The target was a MutT/nudix family protein from the Terrabacteria group. Its binding site lay across several beta strands and the neighbouring helices, and the binder was an antibody Fv. All structures and binding effects described here were computed, and none was measured in a laboratory.

Target: MIKCVCLVEEKDNKLLLVQVRHRNKYYFPGGKIDESESYVVALQRELKEELQLDLTTHELEFIGTVVGEAYPQHDTLTELNGYRTTRFIDWSQIHTDNEITDIQWFDIEDTTYIAPAVITWIDNFLKEE

Starting Fv: VH: QVQLVQSGAEVKKPGASVKVSCKAFGYSFTTHEIHWVRQAPGQGLEWVGWIMPYDGKAKYAQKFQGRVTMTRDTSISTAYMELSRLRSDDTAVYYCARFFNPRRFGSEDVWGQGTMVTVSS VL: DIQMTQSPSSVSASVGDRVTIACRASQDIVDYLNWYQQRPGKAPQLLIYAADNLASGVPSRFSGSGSGTDFTLTINSLQPEDFATYYCQQSLSLRYTFGGGTKLEIK

In silico complex, binder last:
Amino acid sequence: MIKCVCLVEEKDNKLLLVQVRHRNKYYFPGGKIDESESYVVALQRELKEELQLDLTTHELEFIGTVVGEAYPQHDTLTELNGYRTTRFIDWSQIHTDNEITDIQWFDIEDTTYIAPAVITWIDNFLKEE
Amino acid sequence: QVQLVQSGAEVKKPGASVKVSCKAFGYSFTTHEIHWVRQAPGQGLEWVGWIMPYDGKAKYAQKFQGRVTMTRDTSISTAYMELSRLRSDDTAVYYCARFFNPRRFGSEDVWGQGTMVTVSS
Amino acid sequence: DIQMTQSPSSVSASVGDRVTIACRASQDIVDYLNWYQQRPGKAPQLLIYAADNLASGVPSRFSGSGSGTDFTLTINSLQPEDFATYYCQQSLSLRYTFGGGTKLEIK
């Protein structure tokens, strides 16, 4: 099982998701947790590396955890540990690069381009009942 | 020091409702779920549900769905559990708790002192 | 909801003994299993989280093992303060569940 931390930005029934290396499906900003890191420090590091966001650990609040199917891997589970931020972020000013190739808001009702573990998150935390 | 303080013991008749309060001290109330767990005399622990004070969302055990409502007042750092249509087998000590989670910074396992609710005819 | 089955429901033991308590989940919960201790007249306290991690301040004579559906709490060299009731709890589902408990009594 691949253990990950991620940033969950939700607005108006949409999720902010990133595309990595032009892959077909989008997932939360974040990444794999290194053995020697705490969860919140791992997310702080990933957001700085991927998106050039300098958030303090006190600006990251844990929401919850889901276990879902990893992407793009098959036959592998991922643990998504989701955090929200207390910092306002203007996402229109965030740069893409060779690794993060797109950033978009996705309607939670249209999961066509949404990775499986993110769909698990939607089902567990964002859908009524 | 992190602390959860609950309201006092209640005696109710069958068919009534009870509302138990849980006031949080020593941490930012909106950062952790508050769980409710009950224990009938001589019996085991039974999870009732949780509420997230940040947004007021709650989840309930299937057994209590339709009879329990969890709310909070963030202005006084207080969570509430209301159980309706009481029956004698609802007689229990009701605990509120903030569960430990290693994913949360500075999180520790904290339980309230418990509130005895007695339902008798 | 995920059902948690503990065995035995009670056990008698002496100070210094080794005791093993089992917990089984009705479905795969990975390592999302916690153990709680409850002394008479007290609120429960966390002993072990994520199957095998000791909570802060818990003596090393306590240990947990298992993954998937089968889990074990072991207490080595029982002390007088260890006579209590022990509960497992799953936290994989957002609707948490406890096991039925194991009462550990002095022989």
């Amino acid at each position: 099982m691949i253990k990950c931390v991620c940033l969950v930005e939700e607005k108006d029934n949409k999720l902010l998701l990133v595309q990595v290396r032009h892959r077909n499906k989008y997932y939360f900003p974040g990444g794999k947790i290194d053995e020697s890191e705490s969860y919140v420090v791992a997310l702080q590091r990933e957001l700085k590396e991927e998106l050039q966001l300098d958030l303090t650990t006190h600006e990251l609040e844990f929401i919850g955890t889901v276990v879902g199917e990893a992407y793009p891997q098959h036959d592998t589970l991922t643990e998504l540990n989701g955090y929200r931020t207390t910092r306002f972020i203007d996402w229109s000013q965030i740069h893409t690069d060779n690794e993060i190739t797109d950033i978009q808001w996705f309607d939670i009702e249209d999961t066509t381009y949404i990775a499986p573990a993110v769909i698990t998150w939607i089902d567990n935390f964002l859908k009524e009942e | 020091q992190v602390q959860l303080v609950q309201s006092g013991a209640e005696v109710k008749k069958p068919g009534a409702s009870v509302k138990v309060s849980c006031k949080a001290f020593g941490y930012s109330f909106t950062t952790h779920e508050i769980h409710w767990v009950r224990q009938a005399p001589g019996q085991g622990l039974e999870w009732v549900g949780w509420i997230m004070p940040y947004d007021g969302k709650a989840k309930y055990a299937q057994k209590f769905q339709g009879r329990v409502t969890m709310t909070r007042d963030t202005s006084i750092s207080t969570a509430y559990m209301e159980l309706s249509r009481l029956r004698s087998d609802d007689t229990a000590v009701y605990y509120c708790a903030r569960f430990f989670n290693p994913r949360r910074f500075g999180s520790e396992d904290v339980w309230g002192q418990g509130t005895m609710v007695t339902v008798s005819s | 909801d995920i059902q948690m089955t503990q065995s035995p429901s009670s056990v008698s033991a002496s100070v210094g003994d080794r005791v093993t308590i089992a917990c089984r989940a009705s479905q795969d919960i990975v390592d999302y299993l916690n153990w709680y201790q409850q002394r008479p007249g007290k609120a429960p306290q966390l002993l072990i989280y994520a199957a095998d991690n000791l909570a802060s301040g818990v003596p090393s004579r306590f240990s947990g093992s298992g993954s998937g559906t089968d889990f074990t709490l072991t207490i080595n060299s029982l002390q007088p303060e260890d006579f209590a009731t022990y509960y497992c709890q799953q936290s994989l589902s957002l609707r948490y569940t406890f096991g039925g408990g194991t009462k550990l009594e002095i022989k």

Numbering is sequential along each chain. Antibody residues are marked heavy or light, and unmarked residues belong to the target. Each candidate was compared with its parent, the best design up to that point.

## Candidate 1

Heavy F105W + light Y32P changed two aromatics. Heavy F105 grazed H58, while light Y32, in CDR-L1, lay against T65 and V67 and hydrogen-bonded to E79. The pair was predicted to impair binding severely. No reliable pose emerged, perhaps because proline could replace neither the ring nor its hydroxyl.

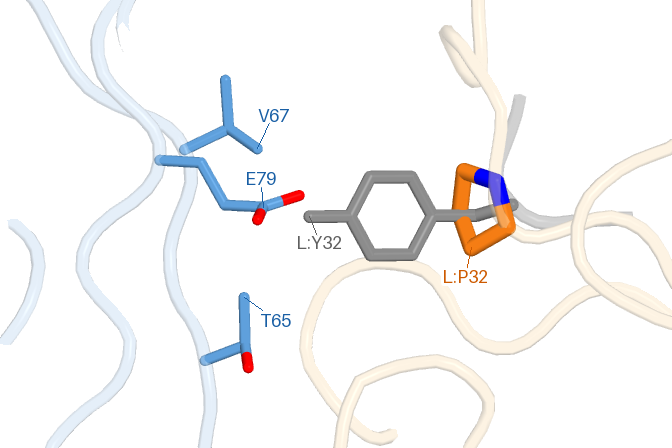
Light Y32P overlaid on the parent's pose near T65, V67 and E79, with the old side chain gray, the new orange and target residues blue. The close-ups each come from a single predicted structure, whose polar contacts are dashed; the text goes by what most predictions agree on, which may be fewer bonds.

## Candidate 2

In heavy M52Q + heavy R103A, the methionine had only brushed R84. The CDR-H3 arginine had contacted Y39, F62 and N81, hydrogen-bonded to T65 and N81, and made a salt bridge with E79 and a backbone hydrogen bond to Y83. These mutations were expected to reduce affinity greatly. The Fv could not be placed confidently, suggesting that this parent relied on the arginine's network.

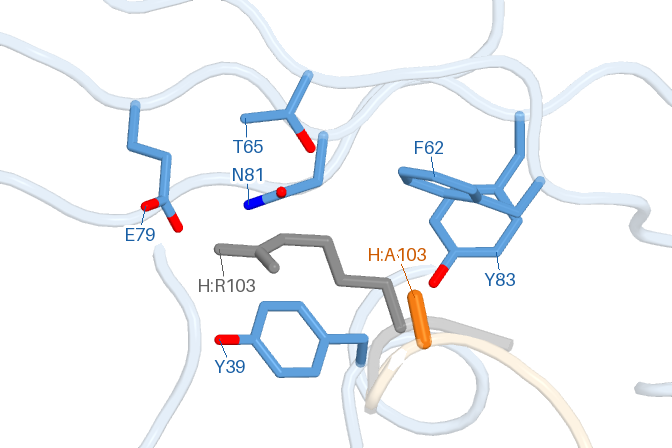
Heavy R103A on the parent's pose, near T65, E79 and N81.

## Candidate 3

Heavy R104P + light L92F replaced an arginine that touched F62 and bonded to its backbone, and a CDR-L3 leucine resting on V67. Binding was predicted to be badly impaired, with no dependable pose. Proline may have distorted CDR-H3, or phenylalanine may have crowded V67.

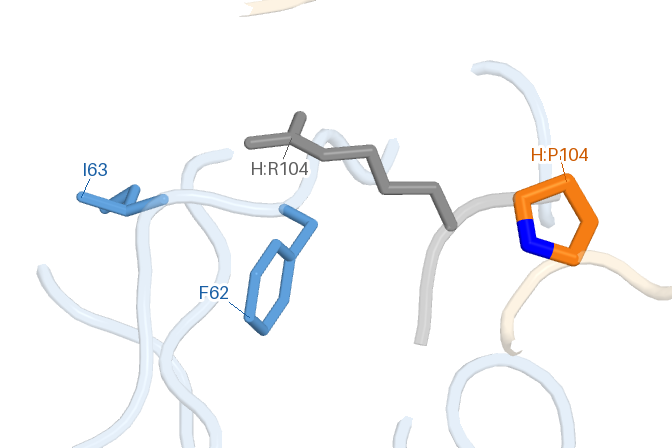
Heavy R104P on the parent's pose, beside F62 and I63.

## Candidate 4

Heavy M52E + light Y32M altered the methionine near R84 and the tyrosine bonded to E79. A large reduction in affinity was expected. The pose was uncertain, but losing the tyrosine's hydrogen bond was again a plausible cause.

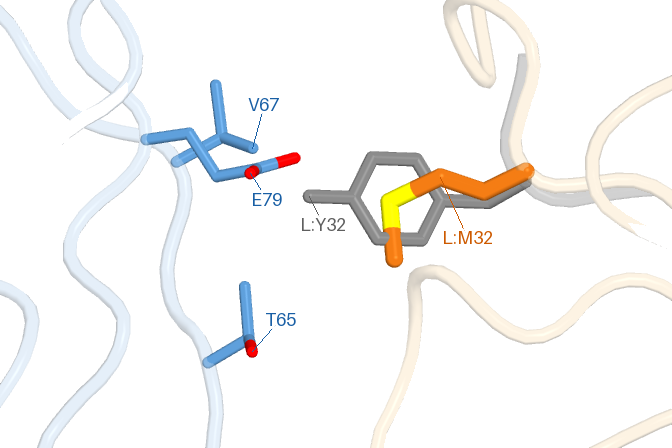
Light Y32M on the parent's pose, near T65, V67 and E79.

## Candidate 5

Heavy E33Y + heavy R103K changed a CDR-H1 glutamate that skimmed I63 and the arginine paired with E79. This was predicted to impair binding sharply, and gave no trustworthy pose. Lysine kept the charge but may have lost hydrogen bonds, and the tyrosine may have been too bulky.

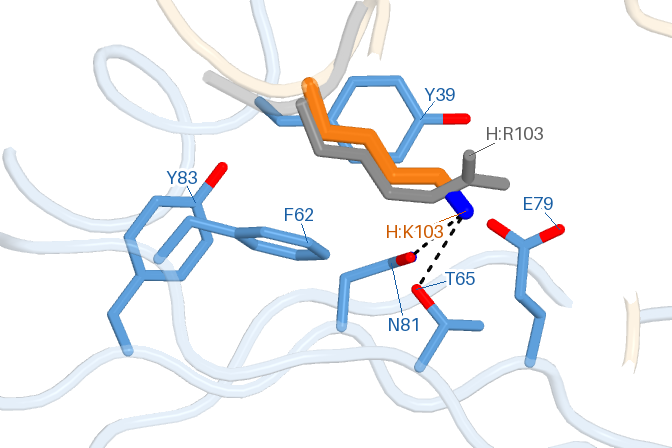
Heavy R103K among Y39, F62, T65, E79, N81 and Y83.

## Candidate 6

Heavy M52N + heavy D55Y fell in CDR-H2, where the methionine grazed R84 and the aspartate had no lasting contact. The combination was expected to enhance affinity greatly, and it became the parent.

Heavy N52 hydrogen-bonded to the I63 backbone and touched F125. Heavy Y55 nestled among E10, I63, W121, F125 and L126, hydrogen-bonding to E10 and W121. Tyrosine probably suited this patch by covering hydrophobic surface while satisfying polar partners.

The pose also shifted. Heavy Y54 reached I63, heavy K57 the K127 backbone and heavy P102 the Y39 residue, while the light chain lost contact with M1 and V67.

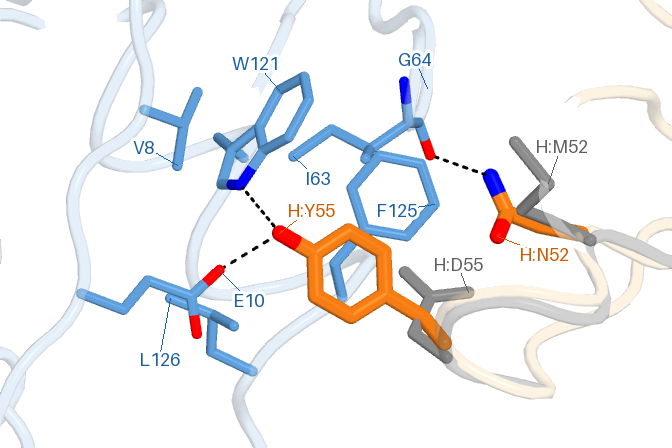
Heavy M52N + heavy D55Y near E10, I63, W121 and F125, with the old binder laid onto the new pose.

## Candidate 7

Before heavy E33Y + light Y32D, the glutamate brushed F62 and G64, and the tyrosine touched K3 and bonded to E79. The prediction was severely impaired binding, without a credible pose. Aspartate could have repelled E79, although heavy E33Y may also have contributed.

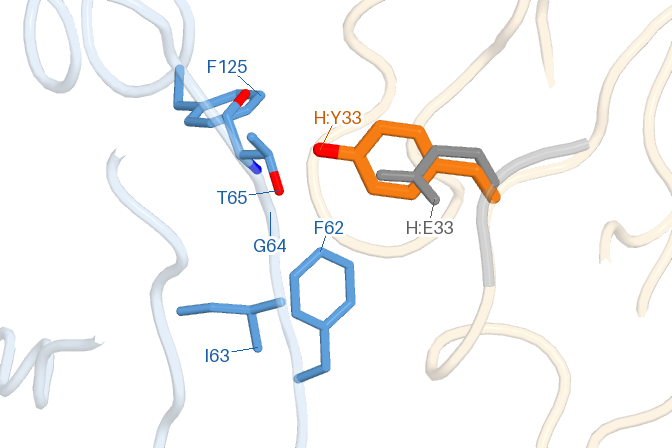
Heavy E33Y on the parent's pose, near F62, I63 and G64.

## Candidate 8

Heavy Y54S + heavy K57Q replaced a ring lying on I63 and R84 and a lysine that touched F125 and bonded to the K127 backbone. Affinity was expected to be much reduced. No pose was convincing, possibly because serine was too small to stand in for the ring.

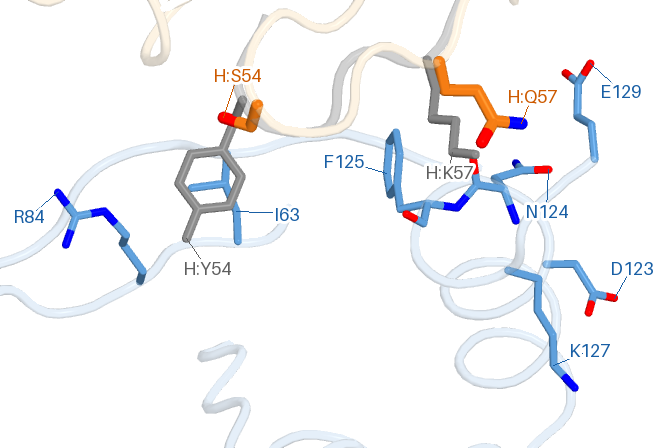
Heavy Y54S + heavy K57Q on the parent's pose, near I63, R84, F125 and K127.

## Candidate 9

Heavy Y54F + heavy S107F took the hydroxyl off that same ring and enlarged a serine with no stable contact. Together they were predicted to impair binding. Heavy F54 still met I63 and R84, and heavy F107 found no partner. Heavy K59 gained a hydrogen bond to N124, but losses may have outweighed it: heavy Y55 no longer bonded to W121, and heavy F105 left V41 and T57.

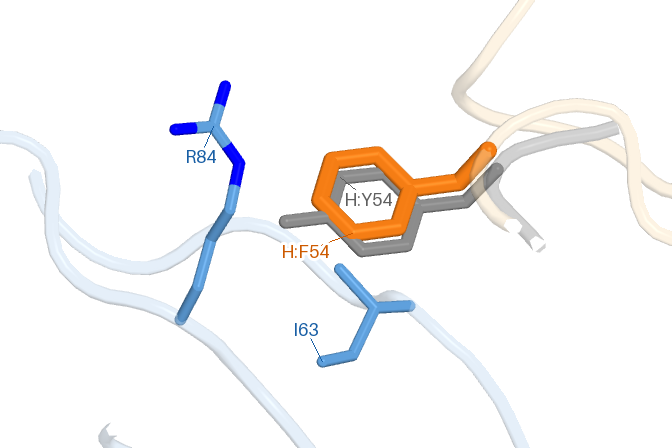
Heavy Y54F beside I63 and R84.

## Candidate 10

Heavy R104V + heavy F105E changed an arginine now without a steady partner and a phenylalanine lying on V40, V41 and T57. Improved binding was predicted, and both mutations were carried forward. Heavy V104 settled against F62, while heavy E105 retained V40 and light Y32 lost K3. A compact hydrophobic residue probably suited F62 better than a flexible, charged one, though neither mutation was tested alone.

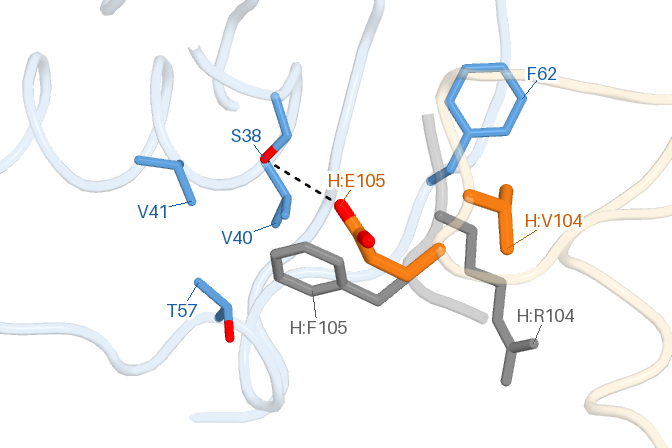
Heavy R104V + heavy F105E with S38, V40, V41, T57 and F62.

## Candidate 11

Heavy Y54G + heavy K57S revisited the ring on I63 and R84 and the lysine at F125 and K127. The pair was expected to reduce affinity. Serine kept F125 and bonded to the N124 backbone, but glycine made no lasting contact and heavy Y55 lost its W121 bond. The missing ring may have helped position its neighbour.

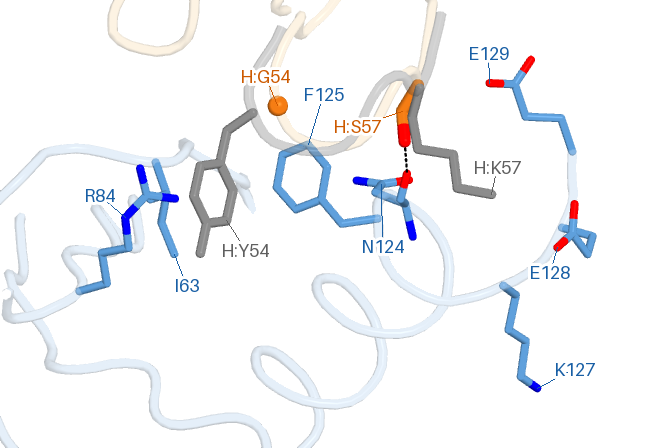
Heavy Y54G + heavy K57S near I63, R84, N124, F125 and K127.

## Candidate 12

Heavy N52W + heavy Y55M exchanged the residues bonded to the I63 backbone and to E10 and W121. Binding was predicted to be greatly impaired. Tryptophan preserved the backbone bond and touched F62 and I63, but methionine merely grazed F125 and L126, making the tyrosine's loss the likelier cause.

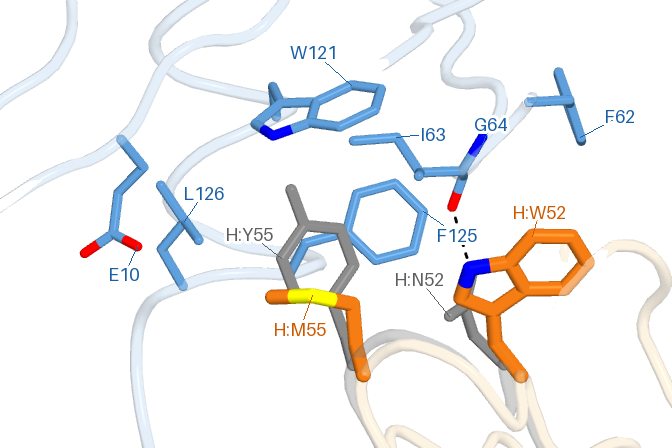
Heavy N52W + heavy Y55M near E10, F62, I63, W121 and F125.

## Candidate 13

Heavy T31W + heavy Y55V altered a CDR-H1 threonine that skimmed F62 and the tyrosine bridging E10 and W121. This was expected to reduce affinity sharply. Tryptophan hydrogen-bonded to E61 and light D31 gained a salt bridge with K3, but valine reached only F125. The added contacts apparently could not compensate for the vacated patch.

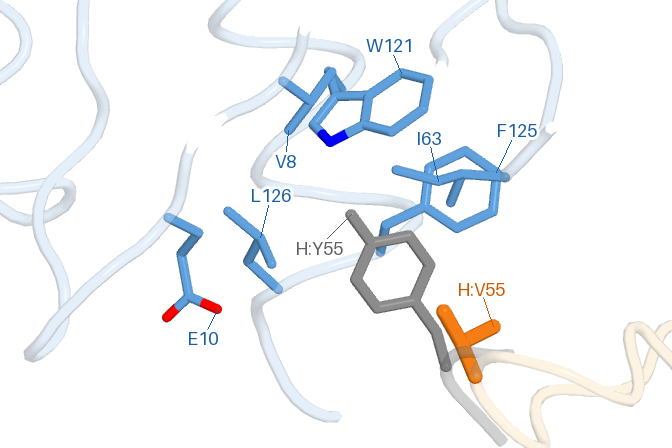
Heavy Y55V with E10, I63, W121, F125 and L126.

## Candidate 14

Heavy Y55W + heavy R103W replaced the tyrosine bonded to E10 and W121 and the arginine paired with E79. A severe impairment of binding was predicted. With no reliable pose to inspect, crowding by either tryptophan remained only a guess.

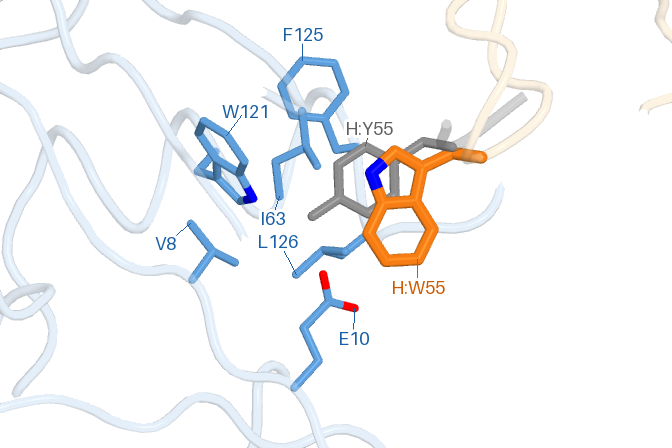
Heavy Y55W on the parent's pose, near E10, I63, W121 and F125.

## Candidate 15

Heavy K59Y + heavy R103A changed a CDR-H2 lysine that scarcely reached N124 and the arginine linking T65, E79 and N81. The mutations were expected to enhance affinity and were kept. Heavy Y59 lay against N124 and bonded to its backbone, and heavy W50 gained contact with F125. Alanine gave up the polar side-chain network but retained Y39, F62, N81 and the backbone bond to Y83. Unlike in candidate 2, a more extensive CDR-H2 interface may have made the arginine dispensable.

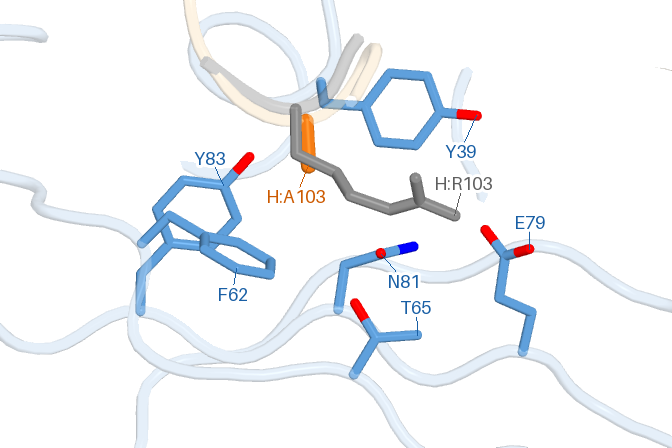
Heavy R103A among Y39, F62, T65, E79, N81 and Y83.

## The design and its interface

Candidate 15 was best overall, with predicted binding greatly improved over the start. Its mutations, all in the heavy chain, were M52N + D55Y + K59Y + R103A + R104V + F105E.

Final Fv: VH: QVQLVQSGAEVKKPGASVKVSCKAFGYSFTTHEIHWVRQAPGQGLEWVGWINPYYGKAYYAQKFQGRVTMTRDTSISTAYMELSRLRSDDTAVYYCARFFNPAVEGSEDVWGQGTMVTVSS VL: DIQMTQSPSSVSASVGDRVTIACRASQDIVDYLNWYQQRPGKAPQLLIYAADNLASGVPSRFSGSGSGTDFTLTINSLQPEDFATYYCQQSLSLRYTFGGGTKLEIK

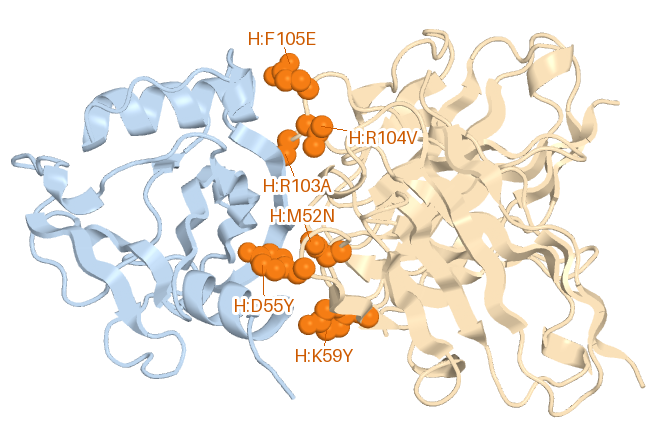
The final complex, with the target pale blue, the binder pale orange and side chains that differ from the start as orange spheres.

Because mutations came in pairs, preferences at single positions remained inferences. The predictions favored a CDR-H2 covering I63 and the W121 to L126 region: tyrosine at heavy 55 for packing and hydrogen bonding, tyrosines at heavy 54 and 59, and partners for the target's backbone in heavy N52 and heavy K57. In CDR-H3, they favored compact hydrophobic residues at heavy 103 and 104 against Y39 and F62, alongside heavy E105, which hydrogen-bonded to S38 in the final model. Light Y32 supplied a bond to E79, and light L92 again covered V67.

The predictions argued against replacing heavy Y55 or light Y32, shrinking heavy Y54, or introducing proline at heavy 104 or tyrosine at heavy 33. Removing heavy R103 was favored only in a design with extensive contacts elsewhere.